Antibody Fv designs against a Bacillota anti-sigma factor antagonist

This site on a Bacillota anti-sigma factor antagonist poses a mixed chemical problem. Its helices expose nonpolar side chains among acidic and basic ones, so a binder has to cover greasy surface without burying unpaired charges.

Target sequence: MKIDVKQENGIFVVDLEGRMDTNTSPEFQKEMETYYSQEGFKMVLDFDKLDFVSSAGLRVLLLIQKKSKALNGSLVIKNVKPEIQEVFDMTGFSDILTIE

Starting Fv: VH: EVQLLESGGGLVQPGGSLRLSCAASGFTISDYRTSWVRQAPGKGLEWVSSISRTRDKTYYADSVKGRFTISRDNSKNTLYLQMNSLRAEDTAVYYCARDPTNFFLDNLKNAVWGQGTTVTVSS VL: QAVLTQPASLSASPGASASLTCTLRSGVRLPNIIFYWYQQKPGSPPQYLLRYMDDAFKQQGSGVPSRFSGSKDASANAGILLISGLQSEDEADYYCMIRTTRYEVFGGGTKLTVL

Co-folded model of the target and the binder:
Amino acid sequence: MKIDVKQENGIFVVDLEGRMDTNTSPEFQKEMETYYSQEGFKMVLDFDKLDFVSSAGLRVLLLIQKKSKALNGSLVIKNVKPEIQEVFDMTGFSDILTIE
Amino acid sequence: EVQLLESGGGLVQPGGSLRLSCAASGFTISDYRTSWVRQAPGKGLEWVSSISRTRDKTYYADSVKGRFTISRDNSKNTLYLQMNSLRAEDTAVYYCARDPTNFFLDNLKNAVWGQGTTVTVSS
Amino acid sequence: QAVLTQPASLSASPGASASLTCTLRSGVRLPNIIFYWYQQKPGSPPQYLLRYMDDAFKQQGSGVPSRFSGSKDASANAGILLISGLQSEDEADYYCMIRTTRYEVFGGGTKLTVL
Repeated sequence: MKIDVKQENGIFVVDLEGRMDTNTSPEFQKEMETYYSQEGFKMVLDFDKLDFVSSAGLRVLLLIQKKSKALNGSLVIKNVKPEIQEVFDMTGFSDILTIE
Repeated sequence: EVQLLESGGGLVQPGGSLRLSCAASGFTISDYRTSWVRQAPGKGLEWVSSISRTRDKTYYADSVKGRFTISRDNSKNTLYLQMNSLRAEDTAVYYCARDPTNFFLDNLKNAVWGQGTTVTVSS
Repeated sequence: QAVLTQPASLSASPGASASLTCTLRSGVRLPNIIFYWYQQKPGSPPQYLLRYMDDAFKQQGSGVPSRFSGSKDASANAGILLISGLQSEDEADYYCMIRTTRYEVFGGGTKLTVL
């Protein structure tokens, strides 16, 4: 999975490409830990080029969501493809995550 | 300790209305997605309606859409189902259900069902 | 076609195992489905047993014996409720359910008889 992080107007914008699965989720989690450990962090995950999310990926997304609440920050997920939106709907994650 | 108690069922003519109540105890109802599920005599379970925990979004089965309204009063810790334009096929035991917590919550909690309240729609 | 299909009945002997299937309609993808399982005895409301998506996302209901477990059968496109060491009190109707944020769907139920 390709991860590209930039900062725009005080927000971490993370572009993701490929698959968020058992093989790639540990690296994603490790890289995100440098960003979601600070009070008031704001993060946008851009799913425009992300084709797949497994249960391992869902665990990392929810960890980031929990940290955002604990640190008075925010997490927004954008440009979710229909296949991944179906995963979020079927698992109930649409009730927890902010998806635009 | 955790309980859901339905009330408001009864006999009603076709075209009539009823309001069902579901009093929650032992937990805060707005912390959970909650649902109404019905069971016609001798039949299986049929989902009727749900309300989200945080955004007050409501969802309905096609068979009841436009006739039934789910709502919640957080100050009374109570879930409601307003049923209008009742039909004979709405005859069922109506259960209130609390969904299990999301896997991300620190304390995973069970789904919980009430005892049910019977609605009979008959001339 | 029904979204979820369960066999109407199943019989098994005390001490044996019962495997209750909940088959998804063609076109519904198995890996991300959370199966919810409920037990209902005559004259009683349903009781929550467990939910299963995979080994990382599963939950046994409080007070539900460990002989109840969930799994999936990819070749059958189905969720599975396994009941091992069957006891007479396991005789009941069993419902599976899946949901999205917008709707819930129950299977037709399986009547388990313990003979």

Structures and outcomes alike are computed, with nothing measured in a lab. H: and L: mark the binder's heavy and light chains, and target residues have no prefix. Numbering is sequential along each chain, not by an antibody scheme.

The starting Fv is the first running best. Its H:Phe104 covers Leu58, Leu62, Phe93 and Ile96, with H:Asp106 salt-bridged to Lys66. CDR-L1 lies along Val87, Met90 and Thr91, CDR-L2 around Ser55 and Arg59, and CDR-L3 against Asp89 and Met90.

1. If L:p.Arg29Asn with L:p.Phe57Glu is tested, it should come out far behind the running best. L:Phe57 in CDR-L2 rests against Ser55, Leu58, Arg59 and Phe93, while L:Arg29 in CDR-L1 has no steady partner. The variant cannot be placed reliably on the target. The likelier cause is a carboxylate replacing a ring beside nonpolar Leu58 and Phe93, although the edits are not separated.

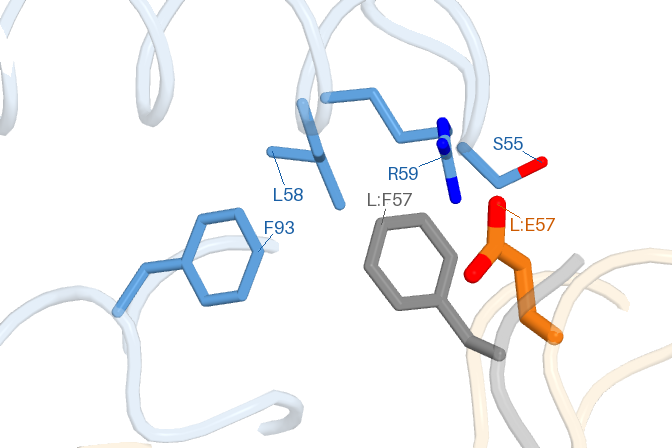
L:p.Phe57Glu laid onto the earlier pose near Ser55, Leu58, Arg59 and Phe93, with the old side chain gray, the new one orange and target residues blue. Dashes in these pictures mark polar contacts in a single prediction; the text counts only contacts that most of the models share.

2. Relative to the running best, H:p.Asn102Gly with L:p.Pro31Val is predicted to make a better binder. In CDR-H3, H:Asn102 touches Ile96, whereas glycine only grazes Thr91 and Gly92. Neighboring H:Phe103 gains packing and a backbone hydrogen bond with Thr91, perhaps because glycine lets the loop settle closer. In CDR-L1, valine finds a nonpolar partner, Phe52, where proline has none. Both edits carry forward.

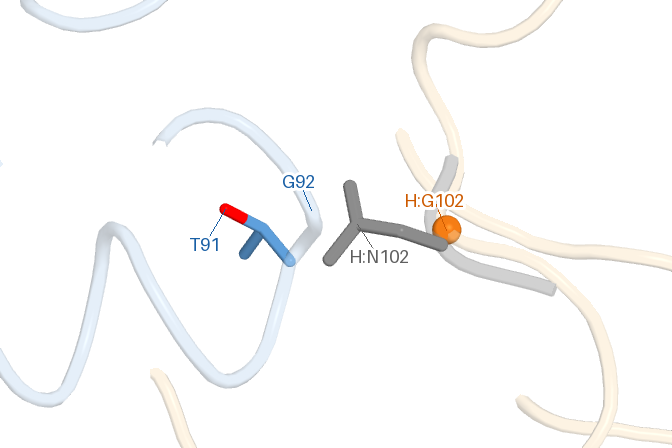
H:p.Asn102Gly beside Thr91 and Gly92, with the old binder laid onto the new pose.

3. Per the model, combining H:p.Arg53Lys, H:p.Phe103Leu and L:p.Ala56Leu probably impairs recognition. H:Arg53 in CDR-H2 forms a salt bridge with Asp95 that lysine here loses. The pose shifts, and L:Leu56 meets Ser55 and Ala56 instead of Arg59. H:Leu103 leaves Thr91 for Leu62, Phe93 and Ile96, while H:Phe104 loses Leu62, Thr91 and Phe93, suggesting that the leucine displaces its neighbor.

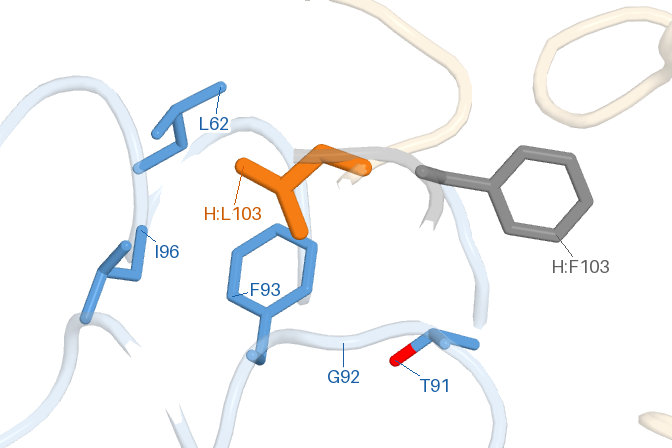
H:p.Phe103Leu among Leu62, Thr91, Phe93 and Ile96.

4. In the variant with L:p.Thr100Val and L:p.Thr101Lys, predicted recognition is poorer than in the running best. Both CDR-L3 threonines touch Glu86, and L:Thr101 hydrogen-bonds to it and leans on Asp89. Neither replacement holds a steady contact. Despite the acidic neighborhood, a long cationic side chain apparently cannot stand in for a short hydroxyl-bearing one.

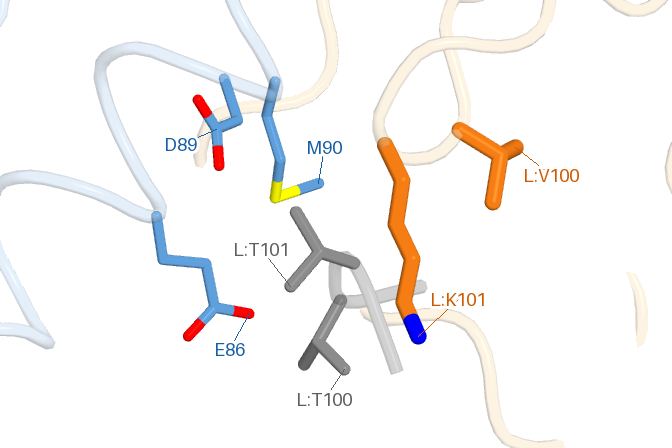
L:p.Thr100Val and L:p.Thr101Lys near Glu86, Asp89 and Met90.

5. If H:p.Phe104Glu with L:p.Ala56Gln is tested, it should fall far behind the running best. H:Phe104 covers Leu62, Thr91, Gly92, Phe93 and Ile96, and glutamate engages none of them. The binder shifts, separating H:Phe103 from Thr91 and L:Val31 from Phe52. Since L:Gln56 retains alanine's contact with Arg59, the charge facing a hydrophobic patch is the more plausible problem.

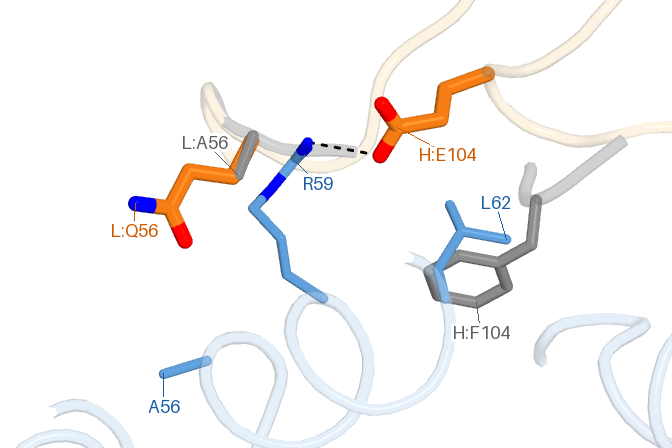
H:p.Phe104Glu and L:p.Ala56Gln near Ala56, Arg59 and Leu62, with the old binder laid onto the new pose.

6. Relative to the running best, L:p.Phe57His with L:p.Thr101Phe is expected to make a far poorer binder. No dependable pose emerges, so any explanation rests on the old contacts. Histidine offers a smaller, more polar ring to Ser55, Leu58 and Arg59, and phenylalanine lacks the hydroxyl that L:Thr101 offers Glu86. Either loss could matter.

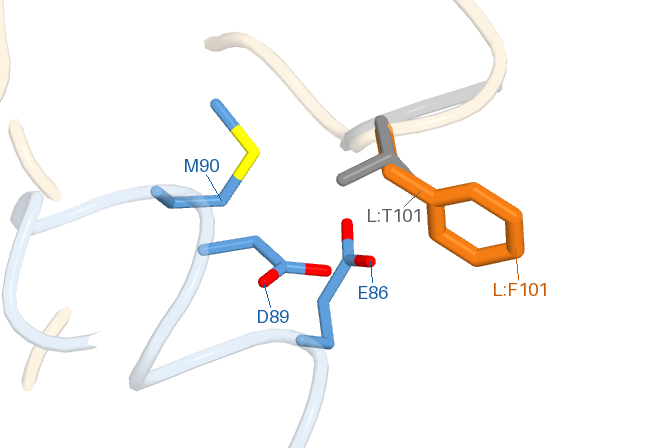
L:p.Thr101Phe laid onto the earlier pose near Glu86, Asp89 and Met90.

7. Per the model, H:p.Phe104Tyr with L:p.Ala56Leu probably enhances recognition. Tyrosine gives up Leu62 and Thr91 but keeps Gly92, Phe93 and Ile96, adding packing and a hydrogen bond with Asp95. A hydroxyl-tipped ring plausibly suits this nonpolar patch with an acidic edge. L:Leu56 extends coverage from Arg59 to Ser55 and Ala56, and L:Phe57 gains Thr91 and Phe93. Both edits carry forward and share the credit.

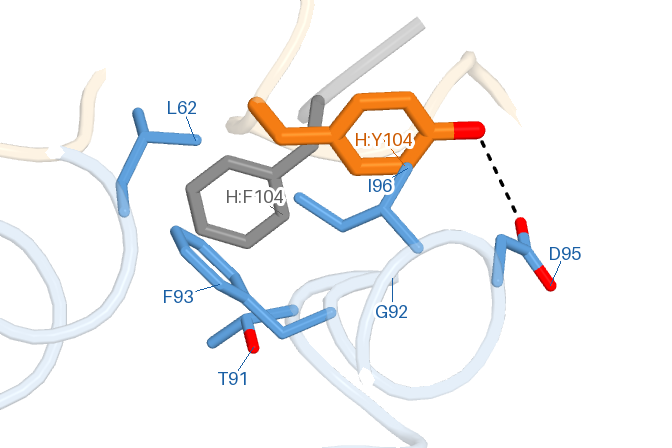
H:p.Phe104Tyr among Leu62, Gly92, Phe93, Asp95 and Ile96.

8. In the variant with L:p.Arg99Ala and L:p.Thr101Ser, modelled recognition about equals that of the running best. L:Arg99 in CDR-L3 lies against Met90, which alanine merely brushes. L:Ser101 drops threonine's bonds to Glu86 and bonds to the Asp89 backbone. In the shifted pose, H:Phe103 loses Thr91, H:Arg53 trades its Asp95 salt bridge for a bond to that residue's backbone, and L:Thr100 picks up Met90. Gains and losses seem to cancel, and neither edit is kept.

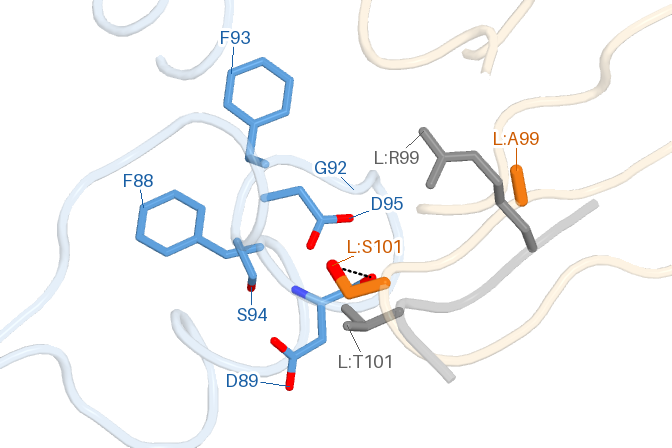
L:p.Arg99Ala and L:p.Thr101Ser near Asp89, Gly92 and Asp95, with the old binder laid onto the new pose.

9. If H:p.Thr101Gly, H:p.Phe103Leu and L:p.Thr101Ser are tested together, the design should trail the running best. Neither residue at H:101 steadily touches the target, and H:Leu103 preserves the Thr91 contacts. L:Ser101 keeps only its backbone bond to Glu86. Elsewhere, H:Tyr104 loses its Asp95 hydrogen bond, L:Phe57 loses Thr91 and L:Arg99 loses Met90, so the cost appears spread across the interface.

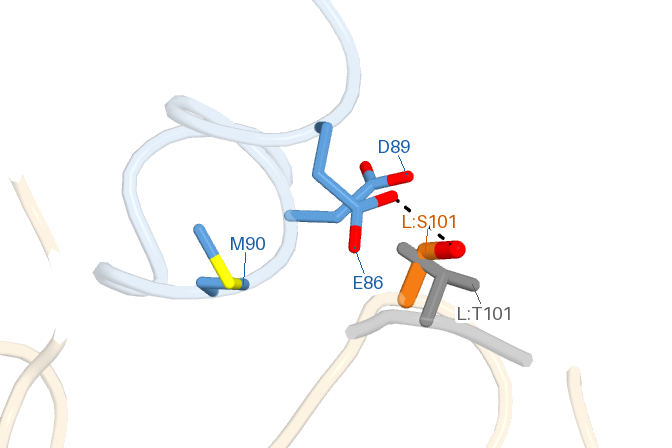
L:p.Thr101Ser beside Glu86, Asp89 and Met90.

10. Relative to the running best, H:p.Arg53Lys with H:p.Phe103Leu gives a far poorer predicted binder. Lysine maintains the Asp95 salt bridge. Leucine keeps the backbone bond to Thr91 but loses the packing, while H:Tyr104 lets go of Asp95 and L:Leu56 of Ala56. The H:Phe103 ring may help position the neighboring tyrosine.

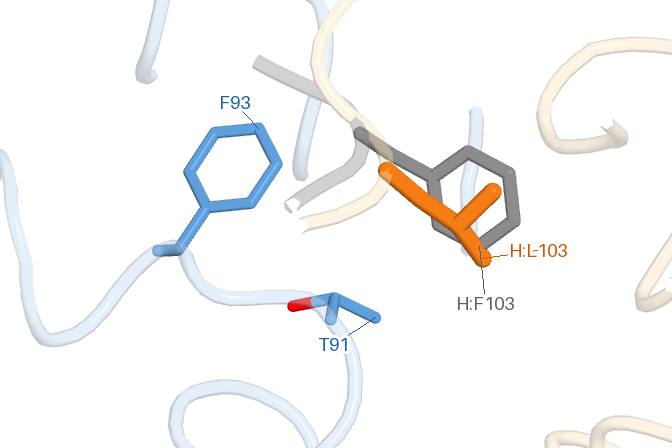
H:p.Phe103Leu beside Thr91 and Phe93.

11. Per the model, H:p.Phe103Leu with L:p.Thr101Ser probably impairs recognition severely. The binder moves, with H:Leu103 leaving Thr91 to skim Gln65 and Ile96, and H:Tyr104 losing Gly92 and Asp95. L:Ser101 touches Asp89 without threonine's hydrogen bonds. New contacts, H:Leu105 with Leu62 and a salt bridge from L:Arg99 to Asp95, apparently cannot offset the disturbed CDR-H3.

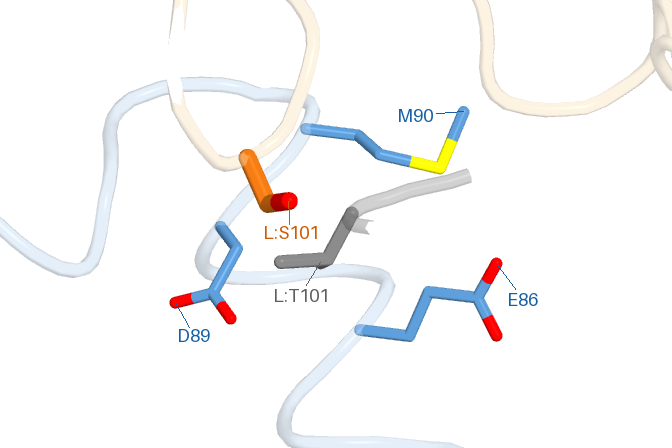
L:p.Thr101Ser with Glu86, Asp89 and Met90.

12. In the variant with H:p.Arg53Lys, L:p.Ile33Lys and L:p.Thr101Ser, predicted recognition improves over the running best. H:Lys53 keeps the Asp95 salt bridge, and L:33 in CDR-L1 has no steady partner before or after. L:Ser101 retains the Glu86 hydrogen bonds, but rests against Asp89 instead of bonding to it. H:Tyr104 gains Leu62 as L:Arg99 loses Met90. These modest changes do not clearly explain the improvement. All three edits carry forward.

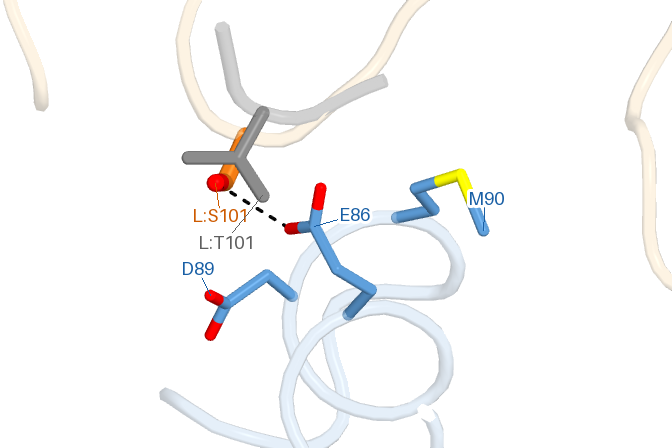
L:p.Thr101Ser near Glu86, Asp89 and Met90.

13. If L:p.Val31Tyr with L:p.Asn32Ile is tested, it should land far behind the running best. Tyrosine keeps Phe52 and adds Ser54. Isoleucine keeps Val87 and adds Met90, but cannot reproduce asparagine's hydrogen bond to the Val53 backbone. L:Ile34 loses Met90 and H:Phe103 loses Thr91, suggesting that a bulkier CDR-L1 without its polar anchor seats poorly.

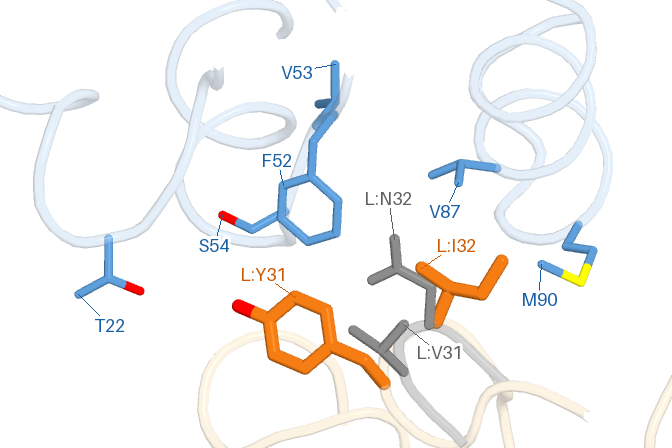
L:p.Val31Tyr and L:p.Asn32Ile among Phe52, Val53, Ser54, Val87 and Met90.

14. Relative to the running best, H:p.Phe103Thr with H:p.Tyr104Val is computed to make a much poorer binder. Threonine touches Gly92 in place of the bond and packing with Thr91. Valine only grazes Thr91, abandoning tyrosine's hold on Leu62, Gly92, Phe93, Asp95 and Ile96. Although H:Leu105 picks up Leu62, these short, branched side chains seem unable to span the patch.

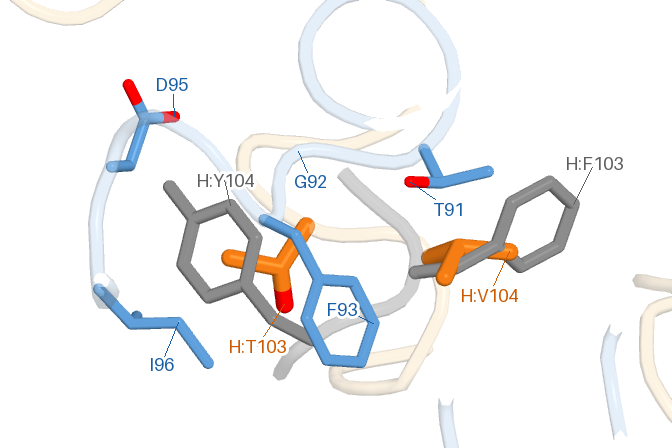
H:p.Phe103Thr and H:p.Tyr104Val near Thr91, Phe93, Asp95 and Ile96, with the old binder laid onto the new pose.

15. Per the model, H:p.Gly102Asn with L:p.Ser101Thr, restoring two starting residues, probably impairs recognition greatly. Unlike glycine, asparagine sits against Gly92 and hydrogen-bonds to Asp95, but H:Phe103 loses its backbone bond to Thr91. L:Thr101 keeps Asp89 but lacks serine's bonds to Glu86. Because threonine makes those bonds in earlier designs, a side chain at H:102 is the stronger suspect.

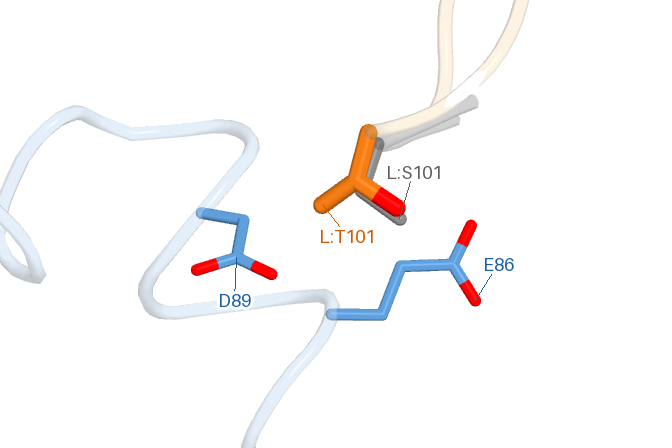
L:p.Ser101Thr beside Glu86 and Asp89.

16. In the variant with H:p.Asp106Tyr, L:p.Asp54Tyr and L:p.Leu56Lys, expected recognition is far poorer than in the running best. The CDR-H3 salt bridge to Lys66 becomes a hydrogen bond, and L:Asp54's hydrogen bond to Ser55 becomes simple packing. L:Lys56 loses Ser55 and Ala56, touching only the like-charged Arg59. H:Tyr104 also loses Leu62 and Phe93. Removing two acids and adding a base plausibly mismatches this positively charged helix.

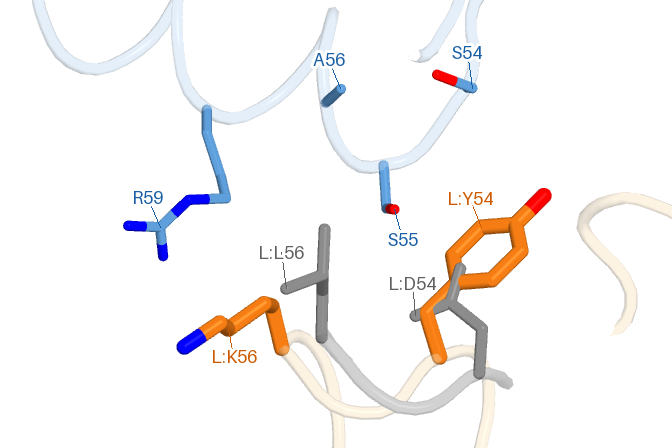
L:p.Asp54Tyr and L:p.Leu56Lys near Ser54, Ser55, Ala56 and Arg59.

Design 12 is the overall best, with a confidently modelled interface and far better predicted binding than the start. It carries H:p.Arg53Lys, H:p.Asn102Gly, H:p.Phe104Tyr, L:p.Pro31Val, L:p.Ile33Lys, L:p.Ala56Leu and L:p.Thr101Ser.

Final Fv: VH: EVQLLESGGGLVQPGGSLRLSCAASGFTISDYRTSWVRQAPGKGLEWVSSISKTRDKTYYADSVKGRFTISRDNSKNTLYLQMNSLRAEDTAVYYCARDPTGFYLDNLKNAVWGQGTTVTVSS VL: QAVLTQPASLSASPGASASLTCTLRSGVRLVNKIFYWYQQKPGSPPQYLLRYMDDLFKQQGSGVPSRFSGSKDASANAGILLISGLQSEDEADYYCMIRTSRYEVFGGGTKLTVL

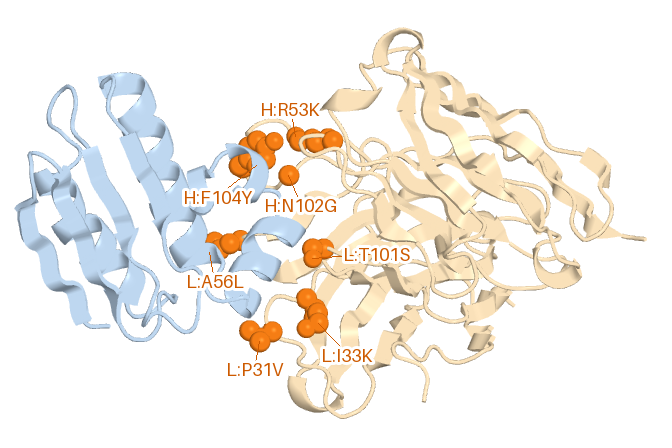
The whole final complex, with the target pale blue, the binder pale orange and side chains that differ from the start as orange spheres.

Because every design combines edits, preferences at single positions are inferences. The predictions favor an aromatic center: H:Phe103 on Thr91, H:Tyr104 across Leu62, Phe93 and Ile96 with a hydrogen bond to Asp95, and L:Phe57 against Leu58, Arg59 and Phe93. They favor glycine at H:102 and medium-sized aliphatic side chains at L:31, facing Phe52, and L:56, along Ser55, Ala56 and Arg59.

Around that center, they favor complementary charges: a base at H:53 for Asp95, an acid at H:106 for Lys66, and L:Arg29 for Glu83, a salt bridge present in the final model. Short polar residues complete the rim, with L:Asn32 bonding to the Val53 backbone, L:Asp54 to Ser55, and serine or threonine at L:101 to Glu86.

The predictions disfavor charged or smaller replacements for the central rings, even leucine at H:103, along with bulky residues at L:101, a larger and greasier L:31 and L:32 pair, and a more positive surface opposite Arg59 and Lys66.